# Mutating an antibody Fv against a Pseudoflavonifractor thioesterase domain

The target is a thioesterase domain-containing protein from Pseudoflavonifractor sp. An184.

Target sequence: MTDYLPIWMWIPHILCALGAEGPGLLAGRFYGTLNGKQKERGAETSMDESTPVNLKPLECRSNRPHQFSTANGIFVTKIEPGRAEGFLQVTRDSLNPHGKVHGGALAALADTVGGNCACARGRSCVTASQSMEFLRPAEGPYITCVATPKKEGHTLSVIQVELSNAEGKLVATGTFTFFMMDQW

Starting Fv, numbered sequentially along each chain: VH: EVQLVESGGGVVQPGRSLRLSCAASGFTFSGDQLHWVRQAPGKGPEWVAVIVFNDVLKHSADSVKGRFTISRDNSFNTLYLQMNSLGPEDTAVYYCARRRRESPLVRSNEDYNFWGQGTLVTVSS VL: QSVLTQPPSVSGAPGQRVTISCTGSSSNLGSFSDVHWYQQLPGRAPKLLIFDDNQRSSGVPDRFSGSKSGTSASLAITGLQTEDEAYYYCQSYDNSRHEPVFGGGTKVTVL

Folding the sequences together gives this model.
Amino acid sequence: MTDYLPIWMWIPHILCALGAEGPGLLAGRFYGTLNGKQKERGAETSMDESTPVNLKPLECRSNRPHQFSTANGIFVTKIEPGRAEGFLQVTRDSLNPHGKVHGGALAALADTVGGNCACARGRSCVTASQSMEFLRPAEGPYITCVATPKKEGHTLSVIQVELSNAEGKLVATGTFTFFMMDQW
Amino acid sequence: EVQLVESGGGVVQPGRSLRLSCAASGFTFSGDQLHWVRQAPGKGPEWVAVIVFNDVLKHSADSVKGRFTISRDNSFNTLYLQMNSLGPEDTAVYYCARRRRESPLVRSNEDYNFWGQGTLVTVSS
Amino acid sequence: QSVLTQPPSVSGAPGQRVTISCTGSSSNLGSFSDVHWYQQLPGRAPKLLIFDDNQRSSGVPDRFSGSKSGTSASLAITGLQTEDEAYYYCQSYDNSRHEPVFGGGTKVTVL
Repeated sequence: MTDYLPIWMWIPHILCALGAEGPGLLAGRFYGTLNGKQKERGAETSMDESTPVNLKPLECRSNRPHQFSTANGIFVTKIEPGRAEGFLQVTRDSLNPHGKVHGGALAALADTVGGNCACARGRSCVTASQSMEFLRPAEGPYITCVATPKKEGHTLSVIQVELSNAEGKLVATGTFTFFMMDQW
Repeated sequence: EVQLVESGGGVVQPGRSLRLSCAASGFTFSGDQLHWVRQAPGKGPEWVAVIVFNDVLKHSADSVKGRFTISRDNSFNTLYLQMNSLGPEDTAVYYCARRRRESPLVRSNEDYNFWGQGTLVTVSS
Repeated sequence: QSVLTQPPSVSGAPGQRVTISCTGSSSNLGSFSDVHWYQQLPGRAPKLLIFDDNQRSSGVPDRFSGSKSGTSASLAITGLQTEDEAYYYCQSYDNSRHEPVFGGGTKVTVL
């Protein structure tokens, strides 16, 4: 069994300070857009005043210690509309009895990154269903995941995930359906 | 349309430092691997370092570990190699190279399929 | 010394077949390892020729072919032409070192 690198070596720039603003910024859209709309009901150009969703609070929340994902070496590295990225730091605890990355660990990586992809437009979600195909034995030192949407509906988002080893070879693929909820 | 252009090579004395740059265009950095590979005169290529994603996943060959650091700047689509404590064994042409991530939607036919023209680093007294 | 072993040179007359071997170990050239081949003309960067053991890169003529058996791989060039005179490198991934590894190169000379 292998421990390639300490988790904290891979995440220093992922960790975020929660300043005086606290968790409220992780949950919401910026209220300036709403006020702009009310003030500009008679103005044709007000439609351009929408504030982009700040995704850094979501990334920070996803990478906090003492969650299932981070406890199992799963970290999110990028969240943007239409894409999310993350990785699994492979440790002894990630392995099945044959010394390969456990299919459940791969599925958990995919769920974490896929969920962040679904949430990348400012709404929260929960996993409704998933399917995974395991294509190649997976080994350390890490497994990467890229998530992209197949369909972004009001109620359901369908997200495709692709998992690759450190060589860059595809080890698994999957499709996740997320039930979309209100603001995160 | 993919282009990789290295710069920053030159002649340096042993023990000194040098920073190589690779300007990249024609593809997105996300999902693909970016590498530094070097080739000493008369020898085969030798892998140096890789960076995957946004500067989070990276590692380097044991021969340069602790001395060389790969990094990138997404704002300028630029890959870097910081080389410290250079010795004569580091004399080589340094290439940046892209390895496309394998995807079921896009057939990968392209291990190291885009190489720059290289930049020469000579370490001599 | 290079991790993968290649002969330093091979030669052939125009129209003939030449074969370049590449030998590794179970950690870098086993049943789950993929082998790639590069052509390097003088003063140029290496160019991908064969990937994933036997797949030709875009624009590569079908007189180039690759194969793998055991811990060895082979590049064959049939119908040898003068422009095939170059250095050829094999490359794989070493699972114990977690890095790409290359051969030392083979110079093909057209007689």

All structures and binding effects described here come from computation, not experiment.

## Step 1: Heavy-chain Lys58

The first mutation puts valine in place of heavy-chain Lys58, a CDR-H2 residue that only grazes target Trp10. If valine is introduced, binding is predicted to stay about the same. Val58 rests against target Trp8, and heavy-chain Arg99 gains contact with target Glu167. Trading one marginal contact for another seems to matter little, and the starting design remains the parent for the next step.

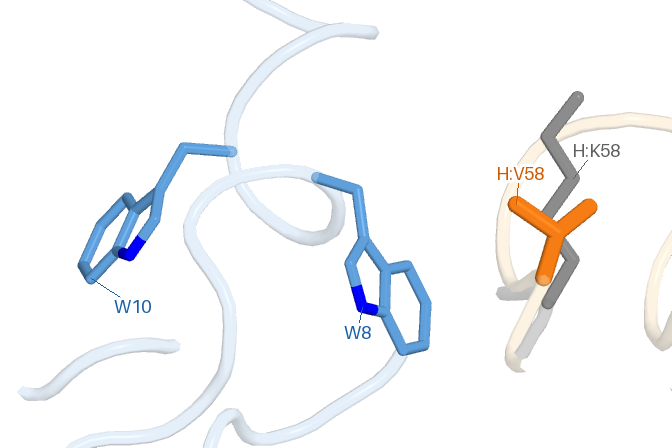
Valine (orange) replaces heavy-chain Lys58 (gray) near target Trp8 and Trp10 (blue). Here and below, any dashes link polar atoms that lie close in one sampled model; the text counts only contacts that most of the models share.

## Step 2: Light-chain Pro100

Phenylalanine goes in place of light-chain Pro100, which sits in CDR-L3 without steady target contact. The predicted result is an improvement on the parent. Phe100 lies against target Glu167, and heavy-chain Lys65 now touches target Asp3. Glutamate has nonpolar carbons beneath its charged tip, and the long aromatic side chain probably covers surface that proline cannot reach. This design becomes the parent.

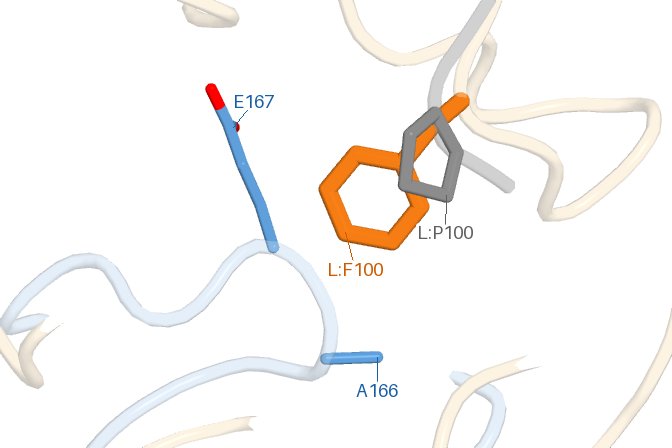
Phenylalanine replaces light-chain Pro100 beside target Ala166 and Glu167.

## Step 3: Heavy-chain Val56 and Leu105

This step puts methionine in place of heavy-chain Val56 and phenylalanine in place of heavy-chain Leu105. Val56, in CDR-H2, touches target Trp10 and Phe87, while Leu105, in CDR-H3, has no lasting contact. Our model estimates that the pair leaves binding essentially unchanged. Met56 meets target Thr77 and Phe87, and Phe105 reaches target Gln160 and Glu162, but the heavy-chain Lys65 contact disappears. The larger side chains bring no evident net benefit, and neither is kept.

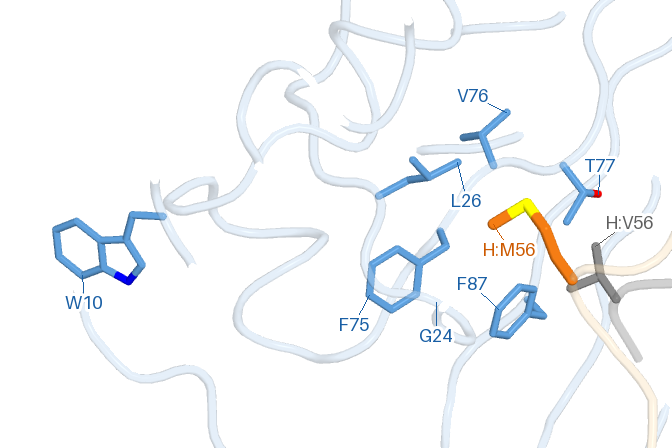
Methionine replaces heavy-chain Val56 near target Trp10, Thr77 and Phe87.

## Step 4: Light-chain His98

Next comes tyrosine in place of light-chain His98, a CDR-L3 residue resting on target Tyr4 and Pro141. This variant is predicted to bind much like the parent. Tyr98 touches target Gly140 and Pro141, and heavy-chain Lys65 again leaves target Asp3. Either flat ring can probably cover the proline adequately. Histidine stays.

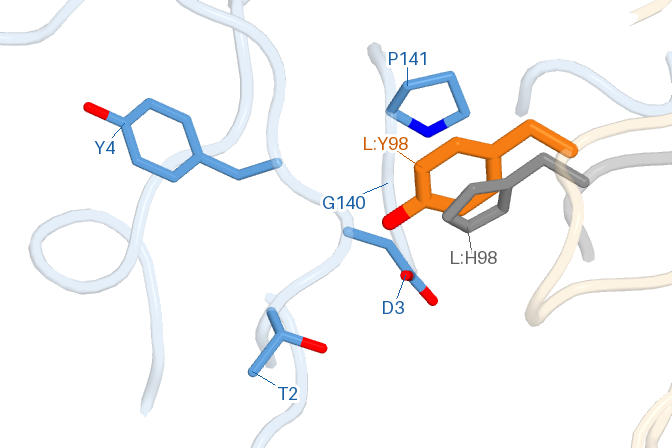
Tyrosine replaces light-chain His98 near target Tyr4, Gly140 and Pro141.

## Step 5: Heavy-chain Leu105

Phenylalanine in place of heavy-chain Leu105 is now tested alone, with the leucine still making no steady contact. Binding is expected to stay level with the parent. The ring again settles on target Gln160 and Glu162. These polar neighbors may offer little reward for extra hydrophobic bulk, so an added contact need not be a useful one. The parent is unchanged.

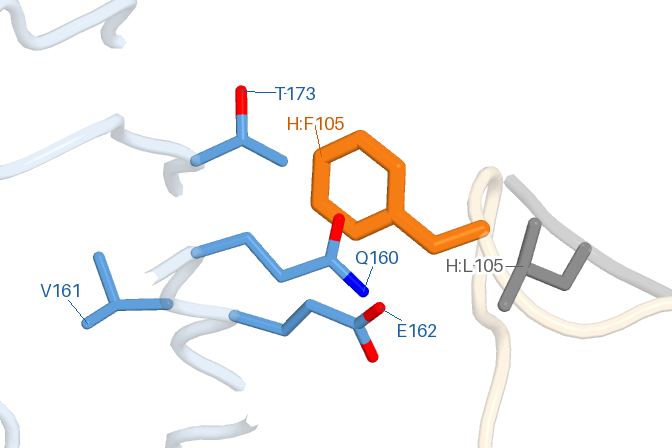
Phenylalanine replaces heavy-chain Leu105 near target Gln160, Glu162 and Thr173.

## Step 6: Light-chain Tyr93

Here tryptophan goes in place of light-chain Tyr93, which lies against target Ala166 and Glu167 from CDR-L3. With this mutation, binding is predicted to improve. Trp93 keeps both partners and extends to target Pro141. Nearby, light-chain Asn95 gains a hydrogen bond to target Glu139, and light-chain His98 touches target Gly140. The broader indole ring likely bridges the two target loops better than tyrosine does. Trp93 joins Phe100 in the new parent.

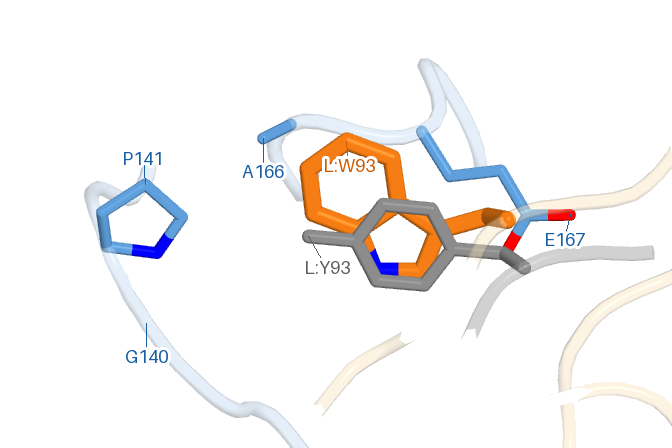
Tryptophan replaces light-chain Tyr93 beside target Gly140, Pro141, Ala166 and Glu167.

## Step 7: Heavy-chain Phe53 and Leu57

CDR-H2 receives isoleucine in place of heavy-chain Phe53 and tryptophan in place of heavy-chain Leu57. Phe53 covers target Glu85, Thr144 and Val146, while Leu57 contacts target Phe87 and Tyr142. The predicted result is a large regression from the parent.

Ile53 has no stable contact, and although Trp57 retains leucine's partners and adds target Gln89, the Fv shifts on the target. Heavy-chain Asn54 loses its hydrogen bond to the target Thr77 backbone, and heavy-chain His59 loses both packing and hydrogen bonding with target Tyr142. Removing a flat ring from the sheet, crowding position 57, or both could be responsible, since neither mutation is tested alone. Both are discarded.

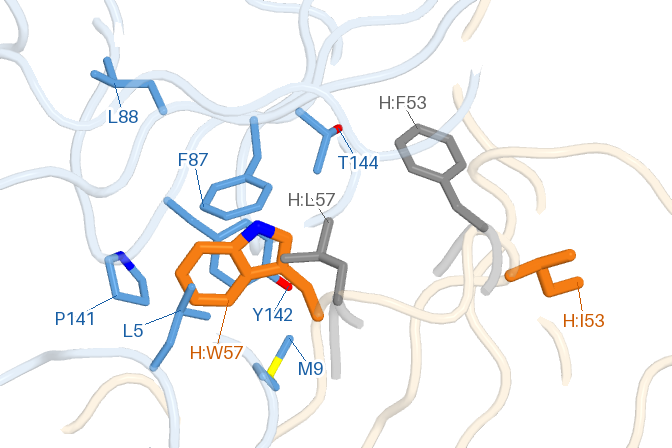
Isoleucine and tryptophan replace heavy-chain Phe53 and Leu57, respectively, near target Phe87, Tyr142 and Thr144.

## Step 8: Heavy-chain Arg101

Isoleucine goes in place of heavy-chain Arg101. This CDR-H3 arginine forms a salt bridge with target Glu162 and touches target Val146, but also sits near the like charge of target Arg83. Our model estimates little change in binding. Ile101 contacts target Gly168 instead, and heavy-chain Glu102 loses a salt bridge to target Arg136. Relief of repulsion may offset the lost attractions. Arginine is retained.

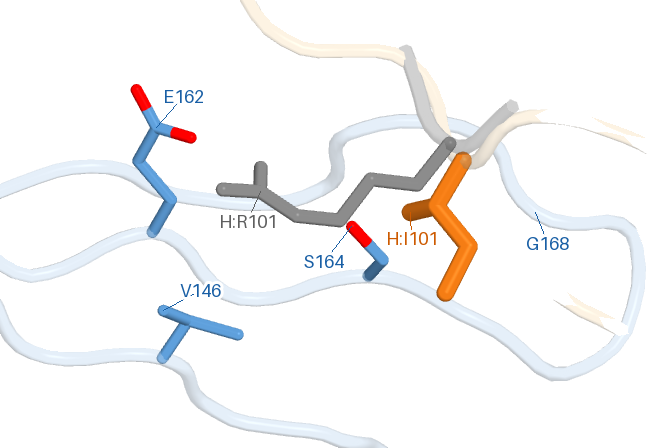
Isoleucine replaces heavy-chain Arg101 near target Val146, Glu162 and Gly168.

## Step 9: Heavy-chain Leu57 and Pro104

This step combines valine in place of heavy-chain Leu57 with leucine in place of heavy-chain Pro104. Leu57 rests on target Phe87 and Tyr142, and Pro104, in CDR-H3, on target Leu170. The variant is predicted to bind more tightly than the parent.

Both new residues preserve those contacts, and the Leu104 backbone adds a hydrogen bond to target Glu162, while heavy-chain Arg101 leaves target Val146. Proline lacks a backbone NH, so replacing it plausibly frees a donor for the glutamate. Valine may also fit its site better, and the credit cannot be divided. Both mutations enter the parent.

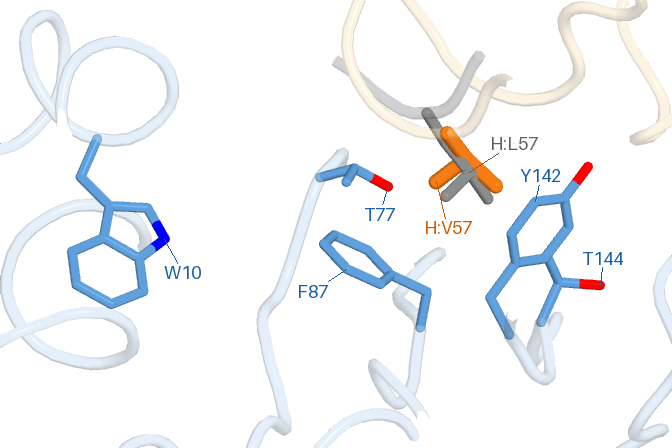
Valine replaces heavy-chain Leu57 near target Phe87 and Tyr142.

## Step 10: Light-chain His98

Tyrosine in place of light-chain His98 returns on the updated parent, where histidine touches target Gly140 and Pro141. Binding is expected to hold level. Tyrosine covers the same residues, suggesting that its larger ring and hydroxyl find nothing more to use. It is not carried forward.

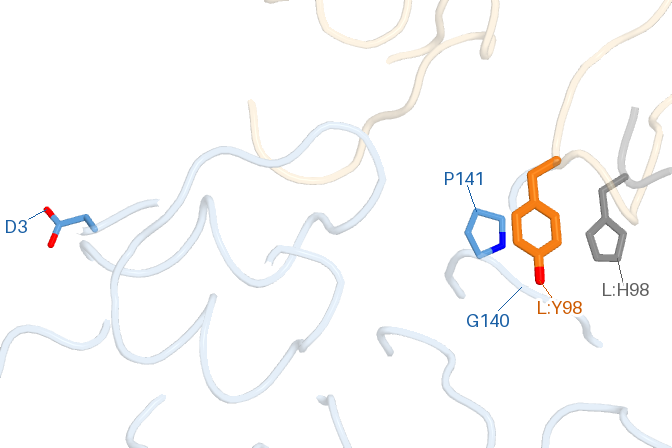
Tyrosine replaces light-chain His98 beside target Gly140 and Pro141.

## Step 11: Heavy-chain Leu105 and light-chain His98

Phenylalanine in place of heavy-chain Leu105 is paired with tyrosine in place of light-chain His98. In this parent, Leu105 contacts target Gln160 and Glu162, with a backbone hydrogen bond to the latter, and His98 lies on target Gly140 and Pro141. If both mutations are made, predicted binding stays about the same.

The packing partners persist, but position 105 loses its hydrogen bond, and so does the backbone pairing of heavy-chain Glu102 with target Gly168. Larger rings may compensate, though the contacts do not establish that. Neither mutation is kept.

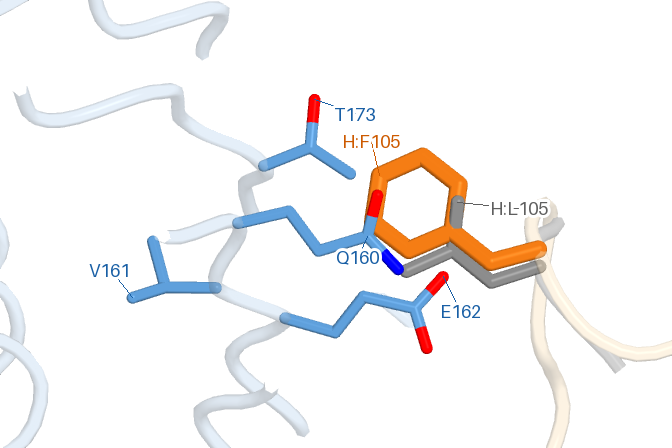
Phenylalanine replaces heavy-chain Leu105 beside target Gln160, Val161 and Glu162.

## Step 12: Heavy-chain Ser108

Aspartate goes in place of heavy-chain Ser108, a CDR-H3 residue with no persistent target contact. The prediction is no real change from the parent. Asp108 also stays clear of the target, so its charge presumably has no partner there. Heavy-chain Arg99 stops packing against target Glu167, with no apparent cost. Serine remains.

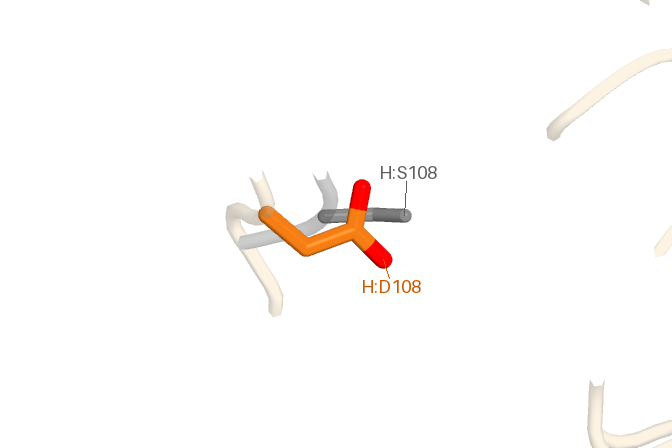
Aspartate replaces heavy-chain Ser108, with no target residue close enough to be drawn.

## Step 13: Heavy-chain Leu105

Phenylalanine in place of heavy-chain Leu105 is tried alone on this parent, where leucine touches target Gln160 and Glu162 and hydrogen-bonds to Glu162 through its backbone. Our model estimates about equal binding. Phe105 keeps the packing without the hydrogen bond, and heavy-chain Arg99 loses its packing on target Glu167. The site appears to accept either hydrophobic residue, and leucine stays.

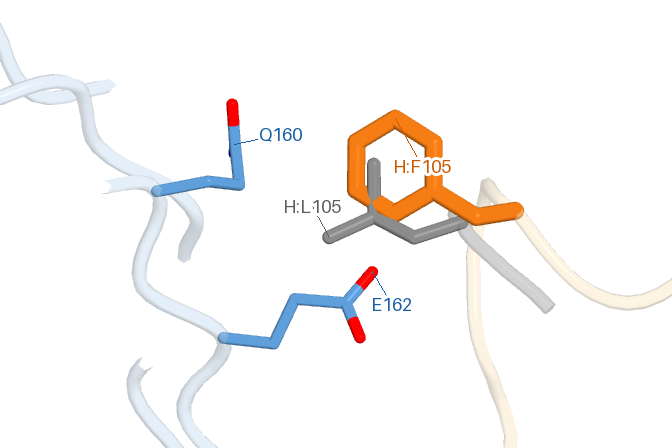
Phenylalanine replaces heavy-chain Leu105 against target Gln160 and Glu162.

## Step 14: Heavy-chain Val56

Asparagine goes in place of heavy-chain Val56, which now contacts target Met9, Thr77 and Phe87. The variant is predicted to bind about as well as the parent. Asn56 touches target Ile14 and Phe87, while the heavy-chain Asn54 hydrogen bond to target Thr77 and the heavy-chain Arg99 packing on target Glu167 drop away. Together with the earlier methionine variant, this suggests a tolerant position despite its largely nonpolar surroundings. Valine is retained.

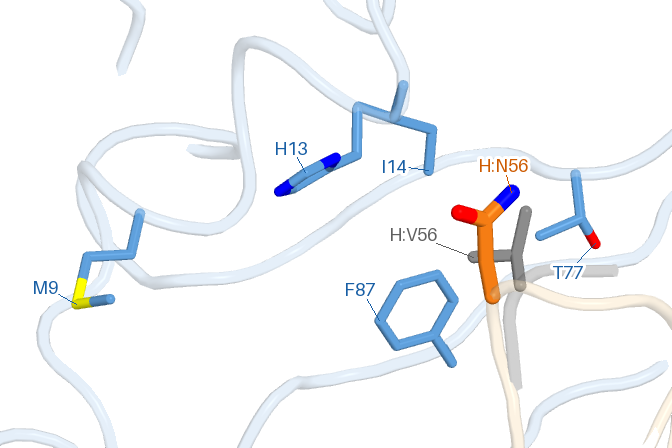
Asparagine replaces heavy-chain Val56 near target Met9, Ile14, Thr77 and Phe87.

## Step 15: Light-chain Asp52

Glutamate goes in place of light-chain Asp52, the CDR-L2 residue that forms a salt bridge with target Lys169. Binding is expected to remain level with the parent. Glu52 preserves the bridge, and heavy-chain Arg99 is no longer close to the lysine's like charge. The flexible lysine can probably accommodate either length of acid. Aspartate stays.

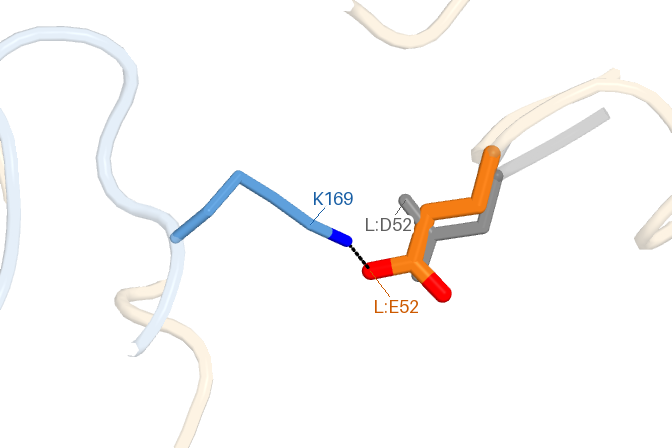
Glutamate replaces light-chain Asp52 opposite target Lys169.

## Step 16: Heavy-chain Leu104

Asparagine goes in place of heavy-chain Leu104, which rests on target Leu170 and hydrogen-bonds to target Glu162 through its backbone. With asparagine, predicted binding is about the same. The hydrogen bond survives, while the Leu170 contact and the heavy-chain Arg99 packing on target Glu167 are lost. This fits the idea that an available backbone NH matters more here than a hydrophobic side chain. Leucine is kept.

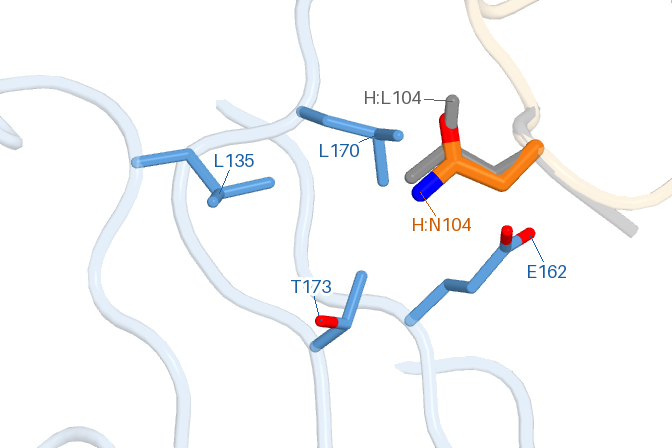
Asparagine replaces heavy-chain Leu104 near target Glu162 and Leu170.

## The resulting design

The best design is the one from step 9, carrying light-chain Trp93 and Phe100 with heavy-chain Val57 and Leu104. It is predicted to bind far better than the starting Fv, and its interface is modelled with confidence.

Final sequence: VH: EVQLVESGGGVVQPGRSLRLSCAASGFTFSGDQLHWVRQAPGKGPEWVAVIVFNDVVKHSADSVKGRFTISRDNSFNTLYLQMNSLGPEDTAVYYCARRRRESLLVRSNEDYNFWGQGTLVTVSS VL: QSVLTQPPSVSGAPGQRVTISCTGSSSNLGSFSDVHWYQQLPGRAPKLLIFDDNQRSSGVPDRFSGSKSGTSASLAITGLQTEDEAYYYCQSWDNSRHEFVFGGGTKVTVL

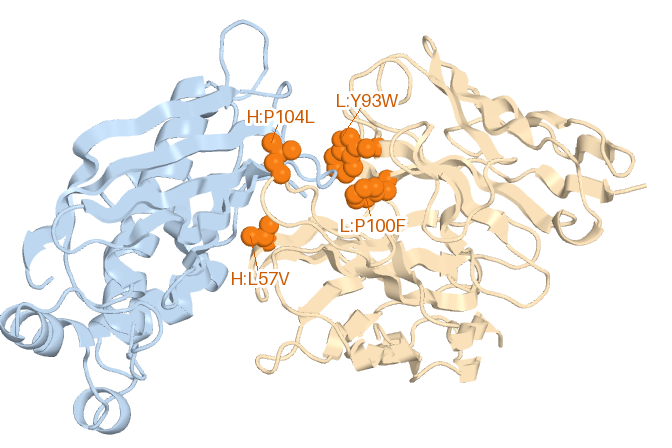
The final complex shows the target in pale blue and the binder in pale orange, with side chains that differ from the start as orange spheres.

## What this target wants

The predictions favor large aromatics in CDR-L3: tryptophan at light-chain 93, spanning target Pro141, Ala166 and Glu167, and phenylalanine at light-chain 100, against Glu167. Each improves predicted binding as a single mutation.

On the target's sheet, they favor keeping heavy-chain Phe53 over target Glu85, Thr144 and Val146, with a modest aliphatic residue at heavy-chain 57 against target Phe87 and Tyr142. In CDR-H3, they appear to favor a non-proline residue at heavy-chain 104, whose backbone can bond to target Glu162, although that gain comes only alongside Val57. Either acid at light-chain 52 suits target Lys169. Heavy-chain Gln33, Glu102 and Ser103 and light-chain Asp34 also hold polar contacts along target Glu162 to Leu170, but their importance is untested.

The combination to avoid is isoleucine at heavy-chain 53 with tryptophan at heavy-chain 57. Extra bulk at heavy-chain 56 and 105 or light-chain 98 brings no predicted gain, and neither do the mutations tried at heavy-chain 58, 101 and 108.